Client: One glutamate on a loop of the target, a DUF1653 domain-containing protein, meets two arginines from my starting antibody Fv.

The target sequence: MTEIKPGKYKHFKGAVYEVLGIAKHSETLDELVLYQHDGQYWVRPVAMFLETIERSGRIMPRFEFIGE

The starting Fv: VH: EVQLVESGPALVKPTQTLTLTCSFSGFSLSTSTIGVSWIRQPPGKALEWLALILSNPAVLYITYSSSLKTRLTISKDTSKSQVVLTMTNMDPVDTATYYCARLLVISEGSYLKFDLWGRGTLVTVSS VL: QPVLTQPPSASGTPGQRVTISCSGSSSNIGSNGVSWYQQVPGTAPKLLIYGNDKRASGVPDRFSGSKSATSASLAISGLQSEDEADYYCAARESRNTFNAVFGGGTKLTVL

Co-folded model of the target and the binder:
Amino acid sequence: MTEIKPGKYKHFKGAVYEVLGIAKHSETLDELVLYQHDGQYWVRPVAMFLETIERSGRIMPRFEFIGE
Amino acid sequence: EVQLVESGPALVKPTQTLTLTCSFSGFSLSTSTIGVSWIRQPPGKALEWLALILSNPAVLYITYSSSLKTRLTISKDTSKSQVVLTMTNMDPVDTATYYCARLLVISEGSYLKFDLWGRGTLVTVSS
Amino acid sequence: QPVLTQPPSASGTPGQRVTISCSGSSSNIGSNGVSWYQQVPGTAPKLLIYGNDKRASGVPDRFSGSKSATSASLAISGLQSEDEADYYCAARESRNTFNAVFGGGTKLTVL
């Protein structure tokens, strides 16, 4: 059970993505984050979207909500 | 100063619903890098992972053990720094020590670490 | 059956090196990092190793971890009597979820 607020998320490398919602894969039932960048739709497994990175000793989110 | 403490009934009758509370201090569920998980251990047996909650203002992620998911509900009360686990239809085989633990999620290497555990609370299911 | 397989017991004498294995699958250990926990009888588990080979704060350097393919190993060199405990490996079930799986545990006896 996953809730991810739709809106703008900043990737740790600087690009901004528009999260549209969560879908289920029709075969596996895995939850996928649906997002858009440069006119293209993408999906990413929720767990991979929520993963974190380590930079300069700090742990930070791969995708950070920055607004609607 | 960082700690977690489990609380709940020591004795539950078969078929009843168990409600356990994890009260924590020294951290918050305000980032997606920190979560709270429940793990149980029947007397003399192995650890069994039950559930996880991760959250921040934009995200709520909840997941359960596949074998027990129909019986489990995990929730949070941010104002009280608490996480609550509910387990329905208890049976004597569910007798165990129940732990809550802090989970840190680290994407590089794709690993989880349970870096802080409560002392556990024994729940006996008996008529 | 636990998803991760450990020998149910291991033993050694003080000063020896012992290893404890943890066998999984391509989806768990094969794709994700392994952590190890020590549980002294009557106490809560304590994190020893995370990310396959990184020691938690305060853990002596005689504890080490490794991973190869779908298996992981915990090694304890210079075995001491206080190392007598149960040891559990853990990993993510897959890259698609944060579900964790634990090994069945290994009871280490120091002779």

Consultant: The structures and binding outcomes here are all computed, not measured. That glutamate is Glu51. Numbering runs sequentially along each chain, and residues without a heavy-chain or light-chain label are the target's.

Client: Heavy-chain Ile106, in CDR-H3, grazes Thr52 and Ile59. What does isoleucine 106 to leucine do to binding?

Consultant: Predicted binding is essentially unchanged, so the start remains the running best. Leucine brushes the same residues plus Glu54, and such loose contact probably accommodates either shape.

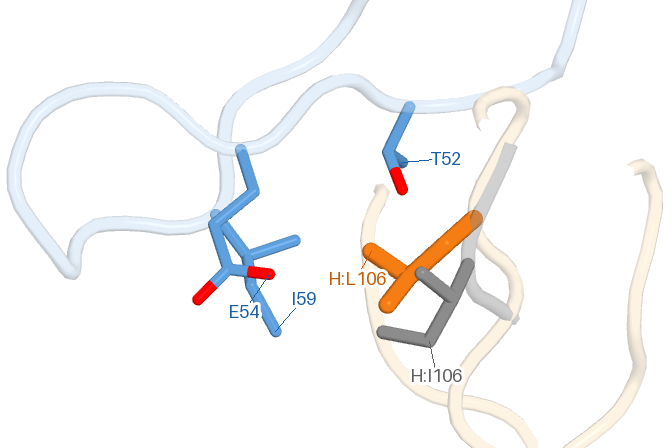
Heavy-chain isoleucine 106 to leucine near Thr52, Glu54 and Ile59, with the old side chain gray, the new orange and target residues blue. Dashes in these pictures mark polar contacts in a single prediction; the text goes by what most predictions agree on, which may be fewer bonds.

Client: Heavy-chain Tyr61, in CDR-H2, rests against Thr2, Val46 and Leu50. How does tyrosine 61 to leucine fare?

Consultant: Decline, as predicted, so tyrosine stays. Leucine reaches only Leu50, and heavy-chain Leu60 loses Met1. The ring seems to span a patch that leucine cannot.

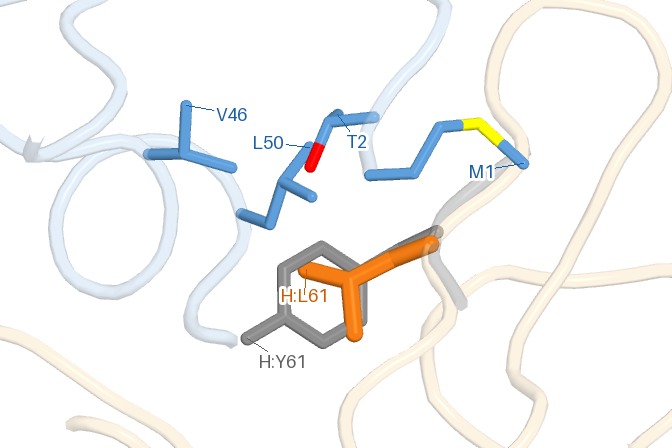
Heavy-chain tyrosine 61 to leucine, with Met1, Thr2, Val46 and Leu50.

Client: Do heavy-chain leucine 103 to valine and light-chain phenylalanine 98 to leucine together improve affinity? The first position has no steady contact, while the CDR-L3 phenylalanine lies against Ala47, Leu50 and Glu51.

Consultant: Yes, predicted affinity improves, making this the running best. Light-chain Leu98 keeps only Ala47, heavy-chain Val103 makes no steady contact, and heavy-chain Val105 gains Glu51. Less bulk may let the loops settle, but neither change can be credited alone.

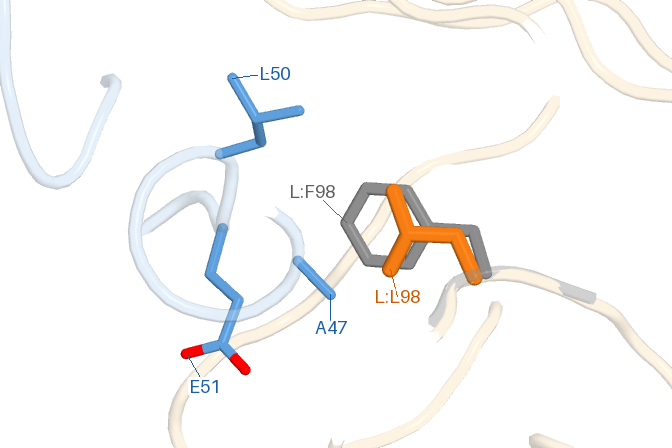
Light-chain phenylalanine 98 to leucine, with Ala47, Leu50 and Glu51.

Client: Heavy-chain Thr33, in CDR-H1, contacts Thr52, and light-chain Leu98 contacts Ala47. Does threonine 33 to serine with leucine 98 to phenylalanine hurt or help?

Consultant: It hurts predicted binding badly and is dropped. The ring regains Leu50, but serine only skims Thr52. Despite new packing elsewhere, heavy-chain Val105 and Ser107 lose hydrogen bonds to Thr52 and Glu51 respectively, suggesting that the pair unsettles CDR-H3.

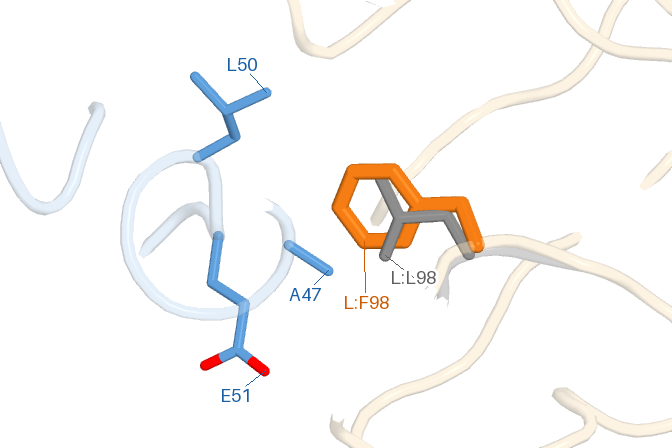
Light-chain leucine 98 to phenylalanine, with Ala47, Leu50 and Glu51.

Client: If the binder carried heavy-chain tyrosine 61 to asparagine, replacing the ring against Thr2, Val46 and Leu50, would binding strengthen?

Consultant: No, it is expected to weaken sharply, so tyrosine stays. Asparagine hydrogen-bonds to Thr2 and touches Leu50 but, like leucine, misses Val46. A small polar group apparently cannot replace broad hydrophobic cover.

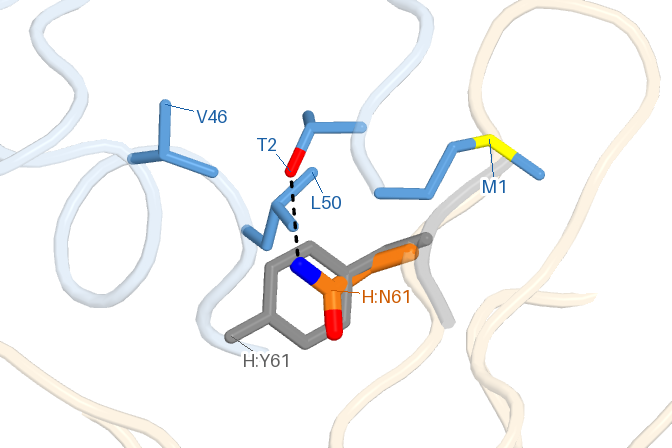
Heavy-chain tyrosine 61 to asparagine, with Met1, Thr2, Val46 and Leu50.

Client: Heavy-chain Gly35, in CDR-H1, has no steady target contact. What follows from glycine 35 to arginine?

Consultant: Modelled binding becomes stronger, and this is the new running best. Arginine only brushes Thr52 and Ile59, while heavy-chain Thr33 loses Thr52, so the contacts don't explain the gain.

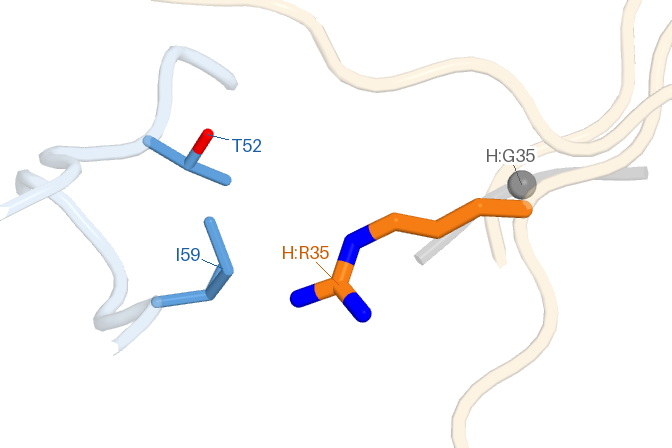
Heavy-chain glycine 35 to arginine, with Thr52 and Ile59.

Client: Heavy-chain Val105 touches Glu51 and makes backbone hydrogen bonds to Thr52, while light-chain Ser31 has no steady contact. What is the effect of valine 105 to alanine with serine 31 to lysine?

Consultant: Practically none is predicted, so the running best stands. Alanine trades those contacts for Ile59, which may compensate, and lysine finds no steady partner.

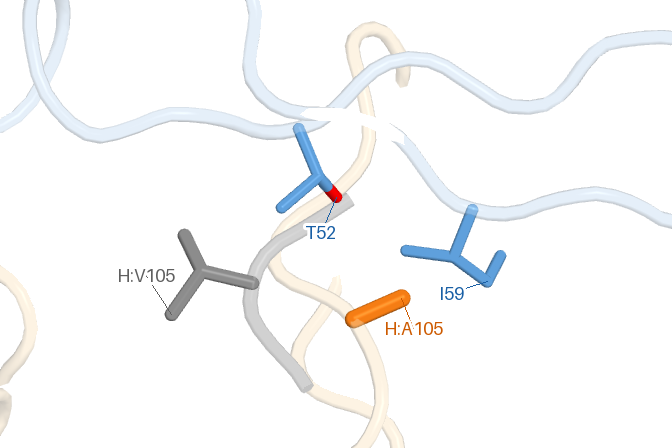
Heavy-chain valine 105 to alanine, with Thr52 and Ile59, the old binder overlaid on the new pose.

Client: Heavy-chain Leu60 lies against Met1 and Glu3, pairing backbones with the latter, and light-chain Arg92 forms a salt bridge with Glu51. Does leucine 60 to histidine with arginine 92 to threonine improve affinity?

Consultant: No, computed affinity drops, and neither is kept. Histidine retains only the backbone bond, and threonine has no steady contact. Light-chain Arg95 also loses its Glu51 bridge, and heavy-chain Glu108 its bridge to Arg55. Lost packing, lost charge pairing or both could be responsible.

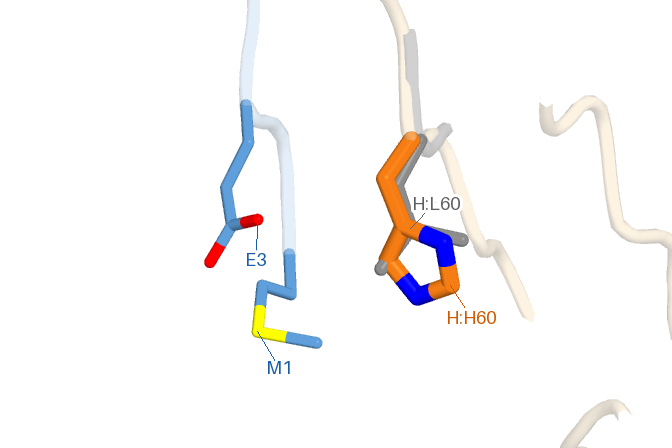
Heavy-chain leucine 60 to histidine, with Met1 and Glu3.

Client: Light-chain Asn96 lightly touches Asp30, Pro45 and Ala47. Does asparagine 96 to serine help or hurt?

Consultant: Neither, by prediction, so asparagine stays. Serine still skims Asp30 and Ala47, and these marginal contacts seem to contribute little.

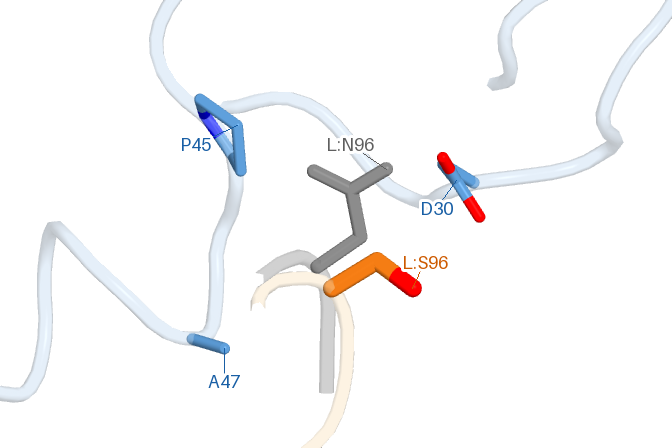
Light-chain asparagine 96 to serine, with Asp30, Pro45 and Ala47.

Client: Heavy-chain Lys113 forms a salt bridge with Glu54, and light-chain Thr97 grazes Ala47. Would lysine 113 to alanine with threonine 97 to proline strengthen binding?

Consultant: No, modelled binding would weaken greatly, so both are discarded. Neither new residue holds a contact. Glu51 loses its bonds to heavy-chain Ser107 and light-chain Arg92, and the Arg55 bridge goes too. Removing the charge may be costly, proline may distort CDR-L3, or both.

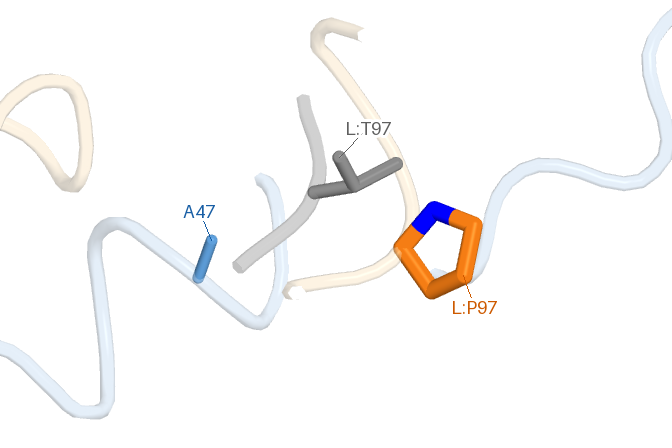
Light-chain threonine 97 to proline, with Ala47.

Client: Heavy-chain Ser107 hydrogen-bonds to Glu51, Arg62 and the Thr52 backbone, and light-chain Leu98 contacts Ala47. What comes of serine 107 to glutamine with leucine 98 to serine?

Consultant: Predicted binding is about level, and the running best holds. Glutamine keeps the backbone bond and lies against Glu51, Ile53 and Arg62, while the new serine just brushes Ala47. That packing, with a new bond from heavy-chain Thr33 to Thr52, may offset the lost hydrogen bonds and Arg55 bridge.

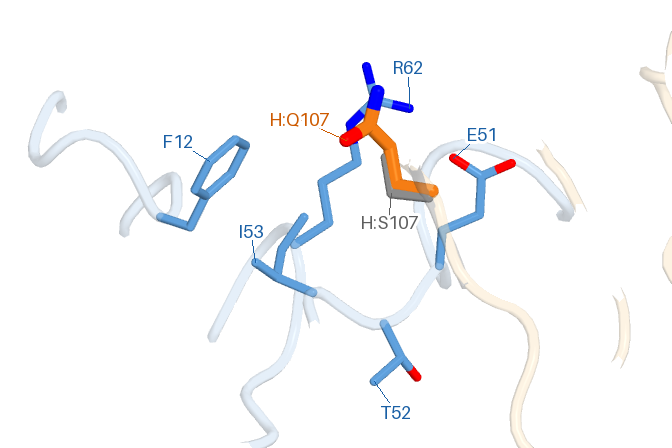
Heavy-chain serine 107 to glutamine, with Phe12, Glu51, Thr52, Ile53 and Arg62.

Client: Heavy-chain Val105 still touches Glu51 and bonds to Thr52 through its backbone. Your brief verdict on valine 105 to proline?

Consultant: No real predicted effect, so it isn't adopted. Proline preserves those contacts and also rests against Thr52. Its ring removes the backbone NH, so the bonds presumably use the carbonyl.

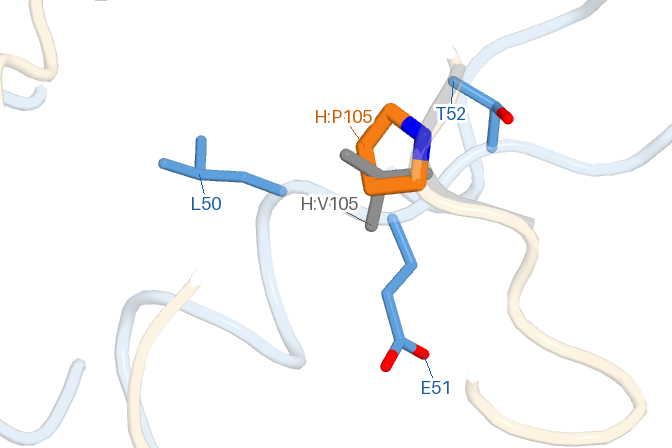
Heavy-chain valine 105 to proline, with Leu50, Glu51 and Thr52.

Client: Does affinity improve with heavy-chain leucine 60 to glycine and serine 110 to asparagine? The leucine covers Met1 and Glu3, and the serine grazes Glu51.

Consultant: No, predicted affinity falls steeply, and both are dropped. Asparagine still grazes Glu51. Glycine keeps only the Glu3 backbone bond, and heavy-chain Ile62 loses its backbone bond to Met1. Added flexibility may loosen this strand pairing, though the changes aren't separated.

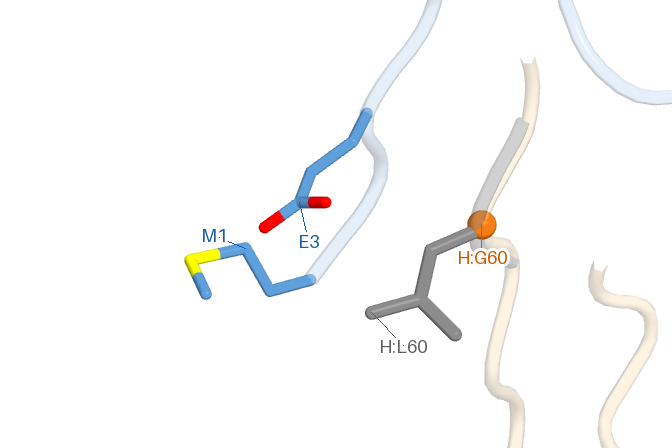
Heavy-chain leucine 60 to glycine, with Met1 and Glu3.

Client: Heavy-chain Ala58 touches Phe65 and pairs backbones with Lys5, and heavy-chain Ser107 bonds to Glu51, Arg62 and Thr52. Does alanine 58 to valine with serine 107 to glycine hurt or help?

Consultant: It hurts in the prediction, so neither is kept. Valine adds packing against Lys5, but glycine retains only the Thr52 backbone bond. Losing the serine side chain is a plausible cause, though valine could share the blame.

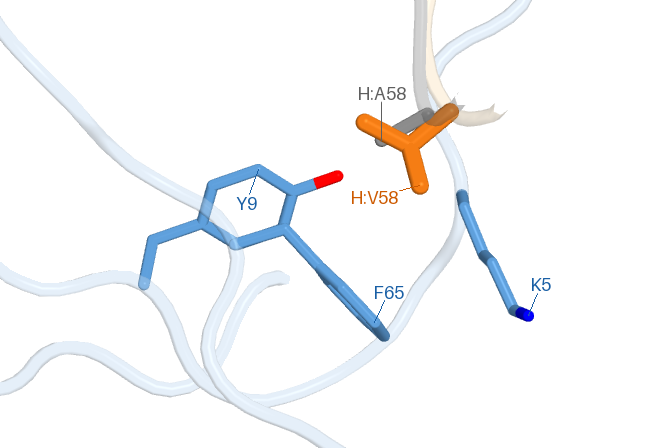
Heavy-chain alanine 58 to valine, with Lys5, Tyr9 and Phe65.

Client: Would heavy-chain valine 105 to alanine with aspartate 115 to isoleucine strengthen binding? The valine contacts Glu51 and Thr52, and the aspartate has no steady contact.

Consultant: Yes, it is predicted to get stronger, and this becomes the running best. Alanine keeps one Thr52 backbone bond, heavy-chain Ile106 settles against Thr52, and light-chain Asn96 hydrogen-bonds to Asp30. Isoleucine has no steady contact but might reshape the base of CDR-H3. The earlier alanine variant was level, which hints at a role for isoleucine without isolating it.

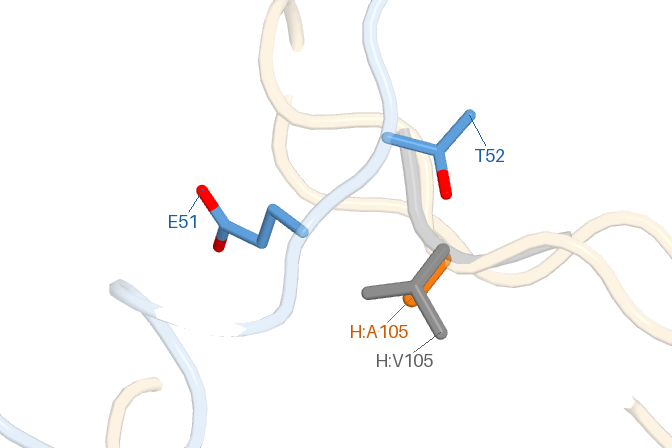
Heavy-chain valine 105 to alanine, with Glu51 and Thr52.

Client: Which design is best overall?

Consultant: That last one, predicted to bind far better than the start, with a confidently modelled interface. It carries heavy-chain Arg35, Val103, Ala105 and Ile115, plus light-chain Leu98.

Its sequence: VH: EVQLVESGPALVKPTQTLTLTCSFSGFSLSTSTIRVSWIRQPPGKALEWLALILSNPAVLYITYSSSLKTRLTISKDTSKSQVVLTMTNMDPVDTATYYCARVLAISEGSYLKFILWGRGTLVTVSS VL: QPVLTQPPSASGTPGQRVTISCSGSSSNIGSNGVSWYQQVPGTAPKLLIYGNDKRASGVPDRFSGSKSATSASLAISGLQSEDEADYYCAARESRNTLNAVFGGGTKLTVL

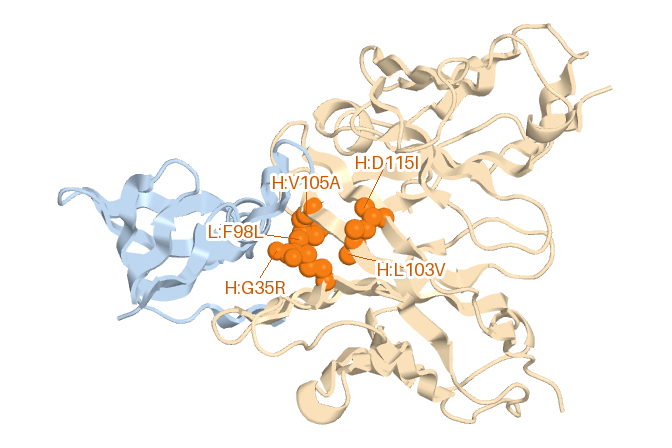
The final complex, target pale blue and binder pale orange, with side chains that differ from the start as orange spheres.

Client: What does this target want from a binder?

Consultant: The predictions favor backbone pairing from heavy-chain positions 58, 60 and 62 to Lys5, Glu3 and Met1, with leucine at 60 and tyrosine at 61 covering nonpolar surface. They favor a second backbone grip on Thr52 from heavy-chain 105 and 107. Alanine, valine and proline all fit at 105, and serine or glutamine at 107.

They also favor positive partners for the glutamates: light-chain Arg92 and Arg95 for Glu51, and heavy-chain Lys113 for Glu54. The clearest thing to avoid is shrinking heavy-chain Tyr61. On evidence from paired changes only, they also disfavor removing those salt bridges, glycine at heavy-chain 60 or 107, proline at light-chain 97 and phenylalanine at light-chain 98.